# Redesigning a minibinder for a Bacillota nucleotidyltransferase domain

The target, from a nucleotidyltransferase domain-containing protein of Bacillota: MDLNQLIVQYRLRLVLIFGSYGTERFTSDSDLDIAYESEGTLSALEEPQLFFDRIFYFKKDRIDRVNLKKAGPLLAYEIACHARVLYQTDPESFLDFQLKASARYADTQFLREARKQWLNEQLER

The starting minibinder, 89 residues long: SKKANEERARQVKERVFKKFRKAMKFWRRREREGKISKKALDKLEKLVKKVTKELDKIEDHEKLAKKLEKLGAKVFQTLPEILAEADAN

The two are predicted to dock like this:
Amino acid sequence: MDLNQLIVQYRLRLVLIFGSYGTERFTSDSDLDIAYESEGTLSALEEPQLFFDRIFYFKKDRIDRVNLKKAGPLLAYEIACHARVLYQTDPESFLDFQLKASARYADTQFLREARKQWLNEQLER
Amino acid sequence: SKKANEERARQVKERVFKKFRKAMKFWRRREREGKISKKALDKLEKLVKKVTKELDKIEDHEKLAKKLEKLGAKVFQTLPEILAEADAN
């Protein structure tokens, strides 16, 4: 089974590679980090079958996979900043994800600013 | 055909530029709410304007698709730096 068959069968719109793969820190012991998004919701029976092991010659337990619809804002933002596109349905699908992830990340920034203001107030006391 | 290729590229650009306008409207609102600095907003506007000019020049769909892939890495590596500068001030 190849990537195109997985894309059609599971209605994938975006498949990304992130983490150490393709960097100087990638070793033979490193996992392959893959993120994905489907058009709809994958069932509990479908999602376990969405492994990319046959495409990258990795065993299933050596591939870390992230469902982008379930990723928290910090992880989604990290992926948006560093991932590479393996597949996208439209040429702008990854950009669309990146814009949304950036907006979510900005919403967490108020917590960082509140902590900074609190620290400044403690130092002024 | 060449004409069909250029039409596909134009449609992609229309969708992308609409997304940029929506994103900038969101960021301007956040600046007014005090959640990002005016300095950060100004840098982000310059970045989006530059990128818009680069994309608008491309009439070939395949070249546009490749540029959009590379654009993400360039733009979103810069955004954390912009936001960190806001935190430093």

The site is mostly helical. The binder's first helix runs past target P91, E92 and L95 toward A103 and A106, forming salt bridges with target E92, D96 and D107. Its third helix also meets target P91, then crosses C81 and Y77 to reach Y105 and Q109.

Every structure and binding outcome here comes from computation, not experiment. Each design is made from the baseline, the best sequence so far, and compared with it. Substitutions always refer to the binder.

## E69->K

If E69->K is tested, it should come out level with the baseline. In the third helix, E69 only grazes target V85 and Q88, and lysine grazes just V85. The position seems too peripheral for its charge to matter much, and the starting sequence stays.

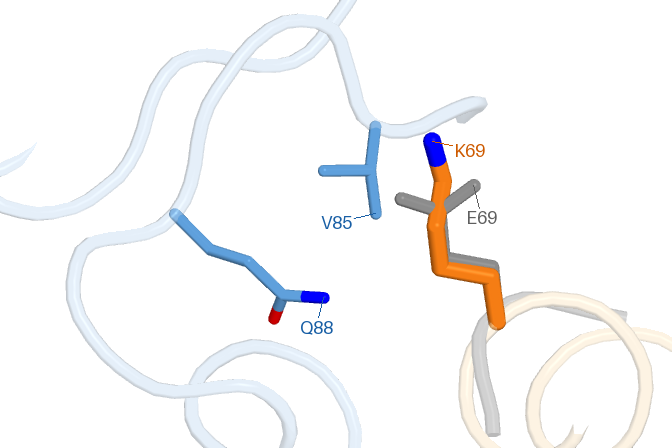
E69->K near target V85 and Q88, with the old side chain in gray, the new one in orange and target residues in blue. Dashes in these pictures mark polar contacts in a single prediction; a bond that most other predictions lack is treated as absent in the text.

## F76->L

The F76->L variant's predicted binding parallels the baseline's. F76, in the third helix, lies against target C81, Q98 and L99. Leucine keeps C81 and Q98 and trades L99 for A80, suggesting that this patch can do without an aromatic ring. The baseline keeps F76.

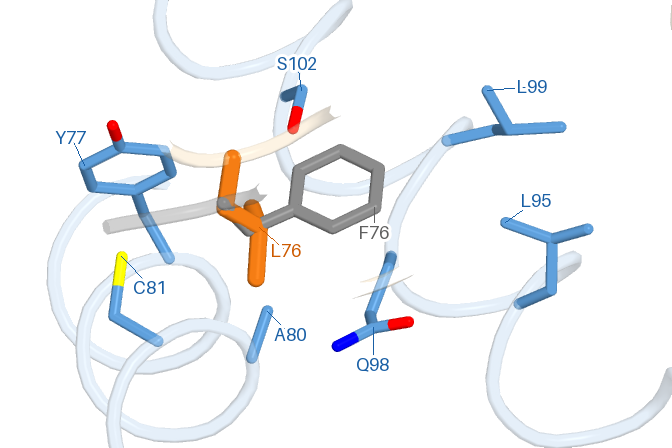
F76->L among target Y77, A80, C81, Q98 and L99.

## L68->D

With L68->D, predicted binding is greatly diminished. L68 in the third helix rests on target P91 and E92, and with aspartate the complex has no reliable placement. The likely cost is twofold: nonpolar cover for the proline goes, and a negative charge arrives beside a glutamate.

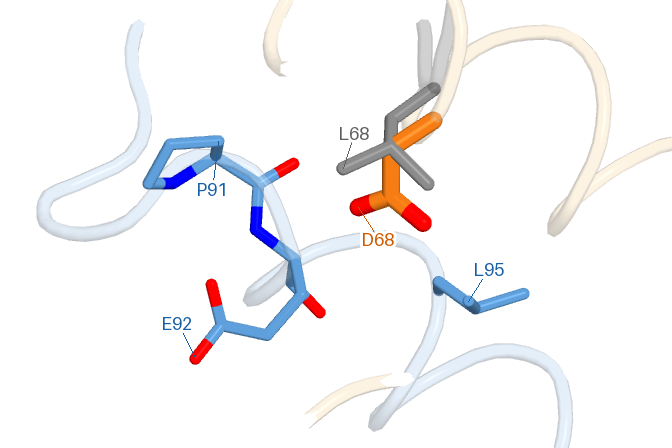
L68->D laid onto the baseline's pose, with target P91, E92 and L95.

## L68->H/A86->T/D87->E

Against the target, L68->H/A86->T/D87->E is predicted to perform far worse than the baseline. No dependable pose emerges. Of these third-helix residues, A86 has no lasting contact and D87 hydrogen bonds to target Q109. Losing L68 from target P91 is the natural suspect, given the previous design, but it is not isolated here.

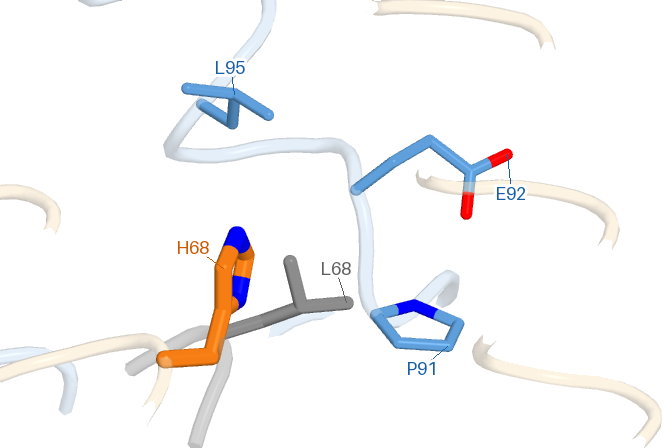
L68->H beside target P91, E92 and L95.

## I36->Y

I36->Y makes for an essentially unchanged binder in the prediction. This loop residue goes from brushing target Q109 to lying on A106 and hydrogen bonding to D107. However, the pose moves and other contacts disappear, including binder D87's bond to target Q109. Gains and losses may cancel, and I36 stays.

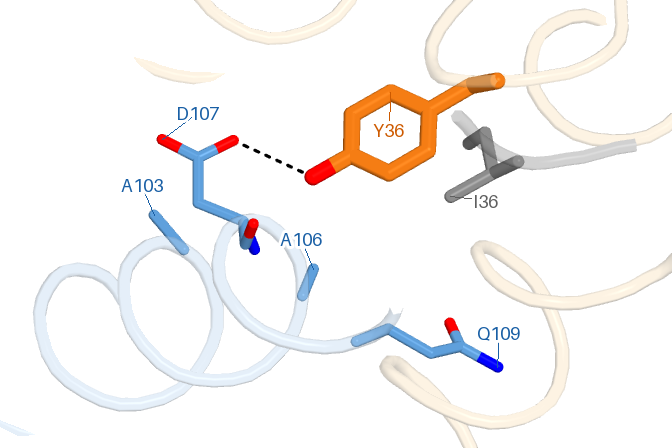
I36->Y near target A103, A106, D107 and Q109.

## A65->M/L68->M/F76->L

If A65->M/L68->M/F76->L is tested, it should fall far behind the baseline. The binder has no convincing placement. F76->L was tolerated alone, which points toward the methionines. Binder A65 and L68 both sit on target P91, where longer side chains may not fit, even nonpolar ones.

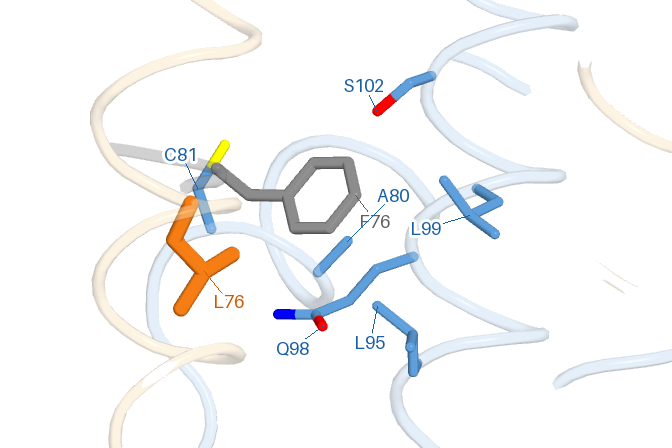
F76->L with target A80, C81, Q98 and L99.

## V16->A

The V16->A variant's computed binding underperforms the baseline's. From the first helix, valine presses against target E92 and L95, whereas alanine hardly reaches them. New contacts elsewhere do not compensate, so the valine's bulk probably fills useful space.

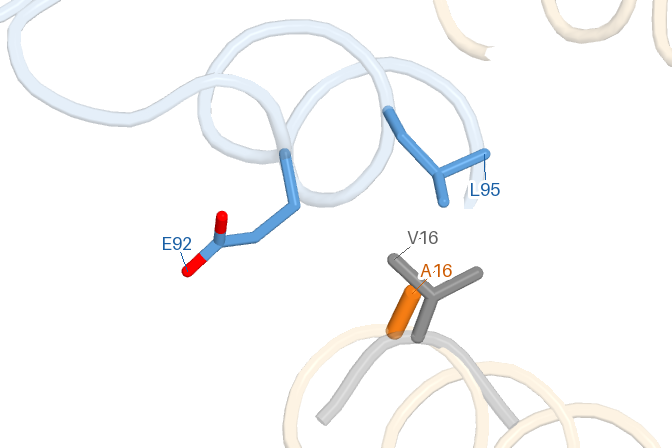
V16->A facing target E92 and L95.

## L79->R

With L79->R, predicted binding is enhanced. Leucine in the third helix only skims target Y77 and S102, while arginine settles against S102. Binder F76 also gains target Y77, and binder K19 gains target E92. Arginine's reach may help, but it forms no salt bridge and the contacts explain the gain only partly. This becomes the baseline.

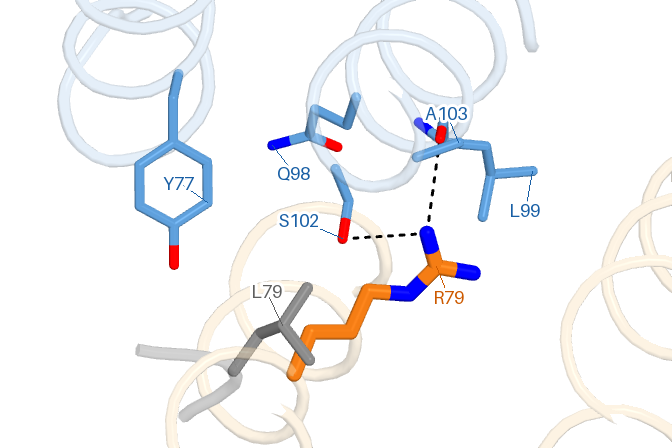
L79->R near target Y77, Q98, L99 and S102.

## F76->V

Against the target, F76->V is predicted to perform on par with the baseline. Valine gives up packing on target Y77 and S102 but keeps A80, C81 and Q98, and adds a backbone hydrogen bond with Y77. As with leucine, a smaller nonpolar side chain seems sufficient. F76 remains.

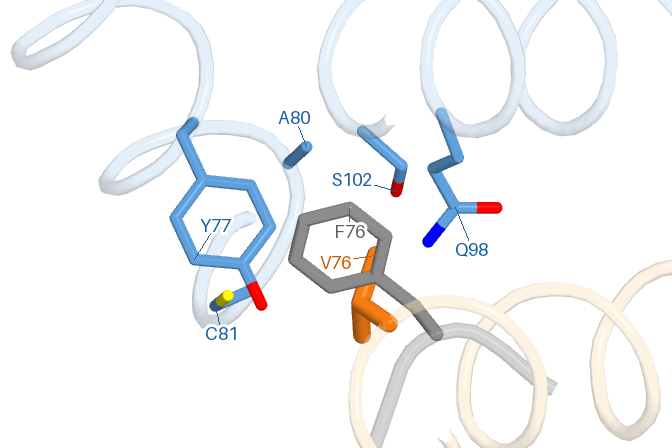
F76->V among target Y77, A80, C81, Q98 and S102.

## V12->G/R15->L/L71->W

V12->G/R15->L/L71->W makes for a far worse binder in the model, with no trustworthy pose. In the first helix, glycine removes the side chain touching target P91, and leucine cannot replace R15's salt bridge to target E92. Tryptophan adds bulk to the third helix near target L95. Any of these could be responsible.

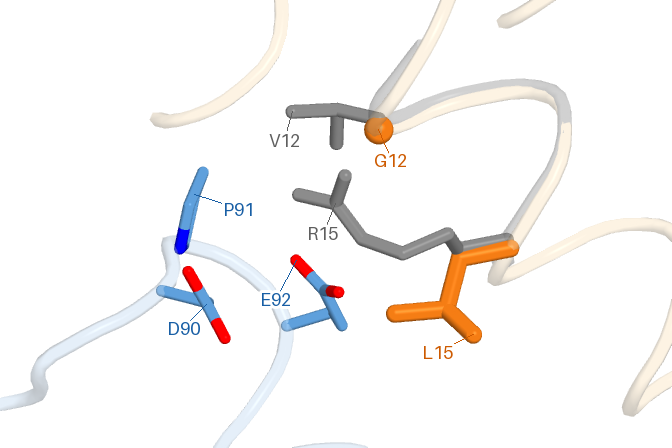
R15->L and V12->G laid onto the baseline's pose, with target D90, P91 and E92.

## V12->F/R30->W/A84->Y

If V12->F/R30->W/A84->Y is tested, it should land well behind the baseline. Each ring finds a partner: F12 on target P91 and E92, W30 on target A106, and Y84 on target Q109 and E113. But the binder shifts, its salt bridge to target D107 goes, and binder V16 and L68 lose target E92 and P91, respectively. The added bulk plausibly disturbs a better fit.

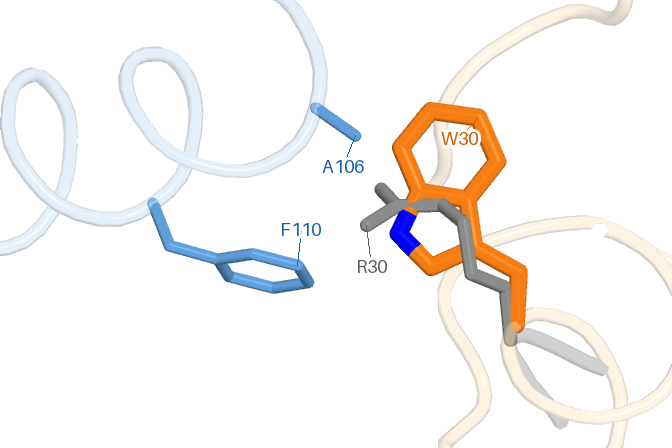
R30->W near target A106 and F110, with the old binder laid onto the new pose.

## F26->N/W27->E/D87->E

The F26->N/W27->E/D87->E variant's modelled binding matches the baseline's. The first-helix aromatics cover target A103, A106 and D107, and their polar replacements make no stable contact. E87 hydrogen bonds to target Q109, where D87 sat near the like-charged target E113. Either the rings contribute little or E87 offsets their loss. None is kept.

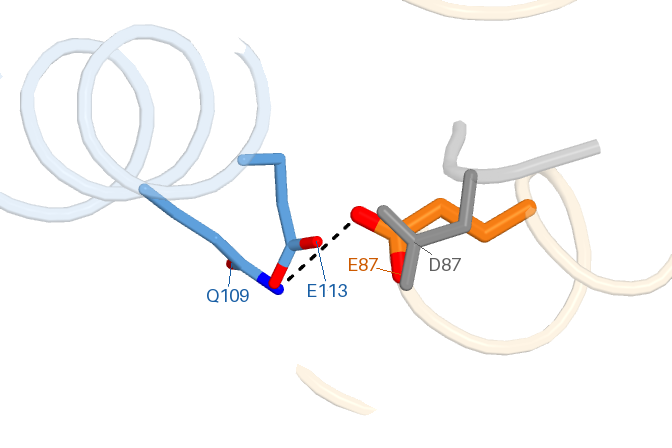
D87->E near target Q109 and E113.

## F20->I/G72->N/D87->Y

With F20->I/G72->N/D87->Y, predicted binding is diminished. F20 in the first helix covers target L95, while isoleucine merely brushes target L99. In the third helix, N72 grazes target Q98 and Y87 leans on target Q109. The pose shifts, and binder L68 loses target E92. Thinner nonpolar packing may explain the drop, though no substitution can be singled out.

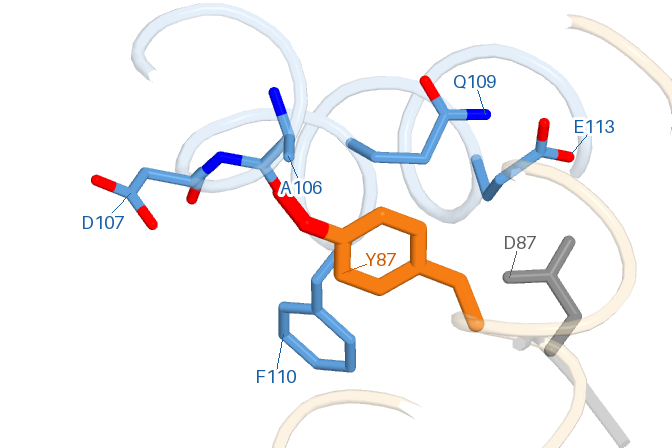
D87->Y near target A106, D107, Q109, F110 and E113.

## E69->K/R79->L/L83->H

Against the target, E69->K/R79->L/L83->H is predicted to perform better than the baseline. K69 makes no lasting contact, and the restored L79 lies on target S102 as arginine did. Further along the third helix, H83 keeps leucine's contacts with target Y105 and A106, adds Y77, and hydrogen bonds to S102, including its backbone.

Histidine offers a flat ring with polar nitrogens, a good match for a serine among tyrosines. It is the likeliest source of the gain, although it is never tried alone. All three substitutions enter the baseline.

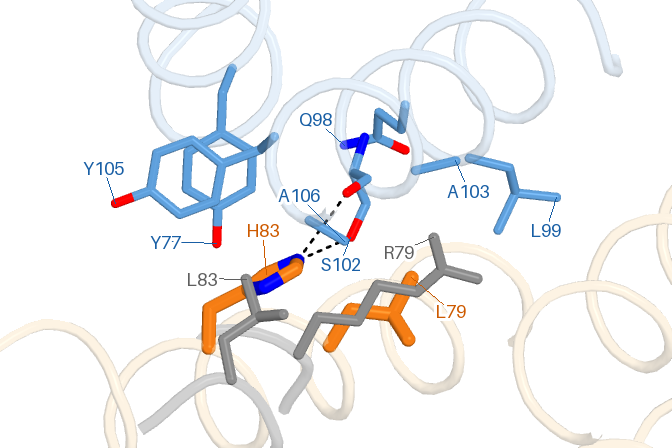
L83->H and R79->L with target Y77, S102, Y105 and A106.

## K19->S/F20->D/H83->R

K19->S/F20->D/H83->R makes for a much poorer predicted binder, with no credible pose. Serine removes the first helix's salt bridge to target D96, aspartate puts charge where F20 covered target L95 and L99, and arginine replaces the ring beside target S102. Each is a plausible cause.

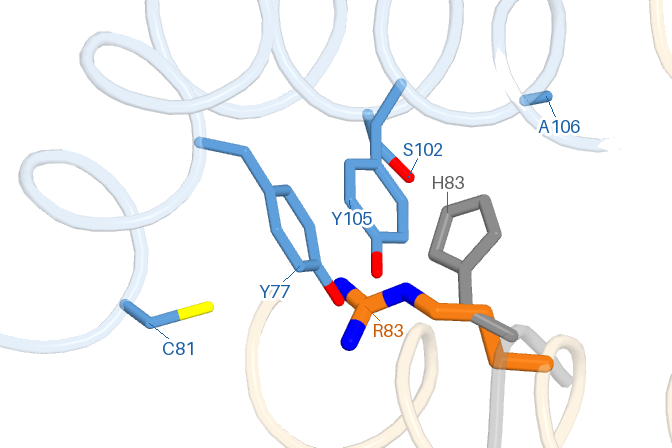
H83->R laid onto the baseline's pose, with target Y77, S102, Y105 and A106.

## P80->V

If P80->V is tested, it should come out ahead of the baseline. Both residues only skim target Y77 and C81, so direct contact does not explain it. Proline lacks the backbone NH that a helix uses for hydrogen bonding, and replacing it may let the third helix sit better. Consistent with that, binder F76 regains target Y77 and binder D87 now rests on target Y105. V80 joins the baseline.

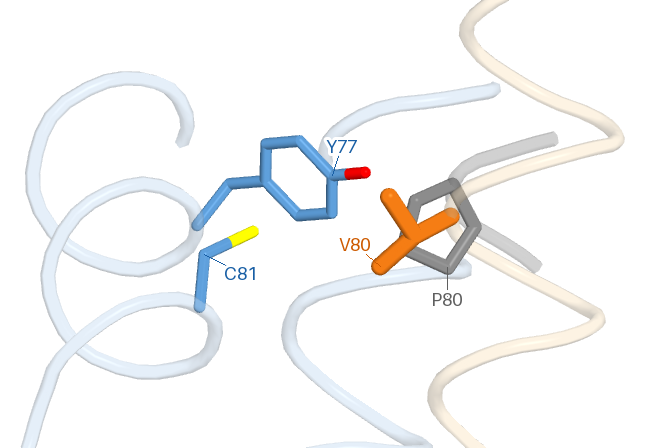
P80->V beside target Y77 and C81.

## R30->K/A65->G/A86->G

The R30->K/A65->G/A86->G variant's predicted binding parallels the baseline's. Lysine preserves the salt bridge to target D107 but loses arginine's contacts with A106 and Q109. G65 loosens the contact with target P91, and G86 remains marginal. These trims seem tolerable together, but none is adopted.

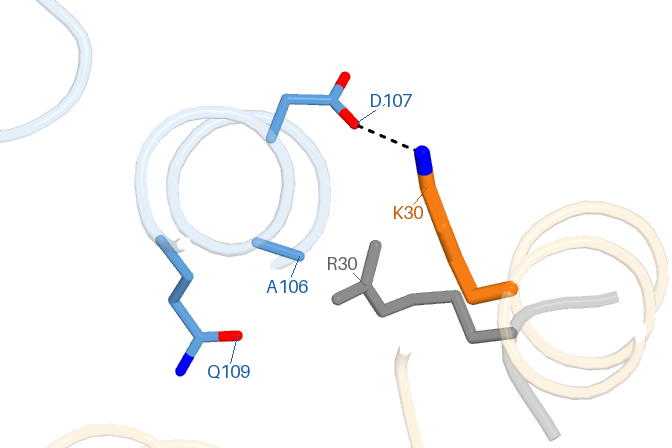
R30->K with target A106, D107 and Q109.

## D87->E

With D87->E, predicted binding is preserved. In this baseline, D87 lies against target Y105, hydrogen bonds to it and forms a salt bridge with target R112. Glutamate does the same, so either acid appears to serve. D87 stays.

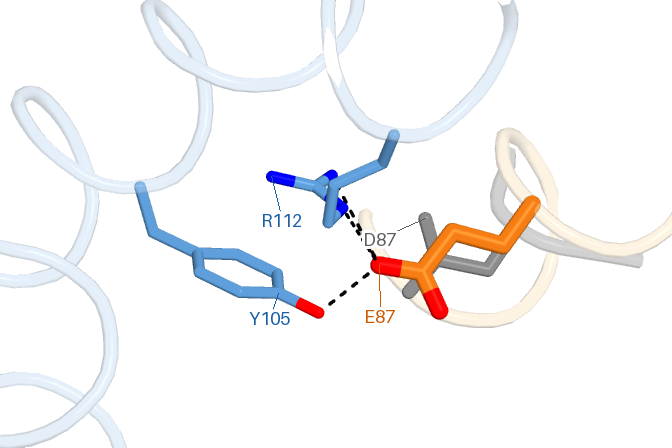
D87->E with target Y105 and R112.

## R30->Y

Against the target, R30->Y is predicted to perform on par with the baseline. Tyrosine keeps the contact with target A106 and replaces the salt bridge to D107 with packing and hydrogen bonds, including to its backbone. A positive charge seems optional here, and R30 is retained.

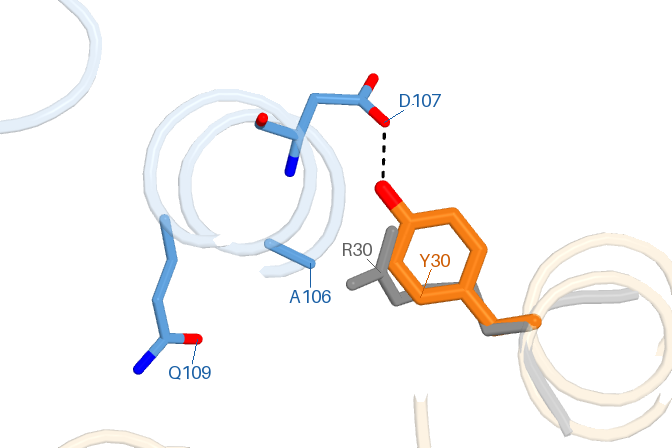
R30->Y with target A106, D107 and Q109.

## The resulting design

The best design overall: SKKANEERARQVKERVFKKFRKAMKFWRRREREGKISKKALDKLEKLVKKVTKELDKIEDHEKLAKKLKKLGAKVFQTLVEIHAEADAN

It differs from the start by E69->K/P80->V/L83->H, with position 79 back to leucine. It is predicted to bind far better than the starting sequence, and its modelled interface is a confident one.

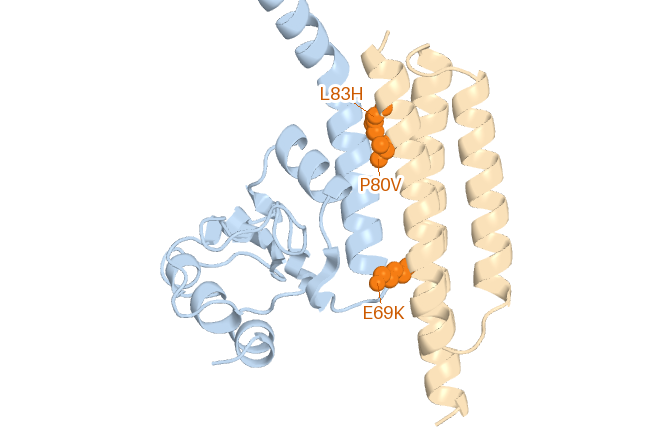
The final complex, with the target in pale blue, the binder in pale orange and side chains that differ from the start as orange spheres.

## What this target wants

The predictions favor close nonpolar packing around target P91, E92 and L95. Binder L68 and V16 have the clearest support, since aspartate at 68 and alanine at 16 each hurt alone. Binder V12 and F20 extend this packing, while R15 and K19 pair with target D90, E92 and D96. These four were changed only in combinations, all unfavorable, so keeping them is prudent.

Along the third helix, the predictions favor a nonpolar residue at 76, valine over proline at 80, and probably histidine at 83 to pack among the target's tyrosines and bond to its S102. Either acid at 87 can pair with target R112. Binder position 30 accepts several ways of engaging target D107, and the charge at 69 seems to matter little.

The computed results argue against placing acids on the nonpolar patch, crowding target P91, or adding bulky rings that gain contacts while displacing the binder.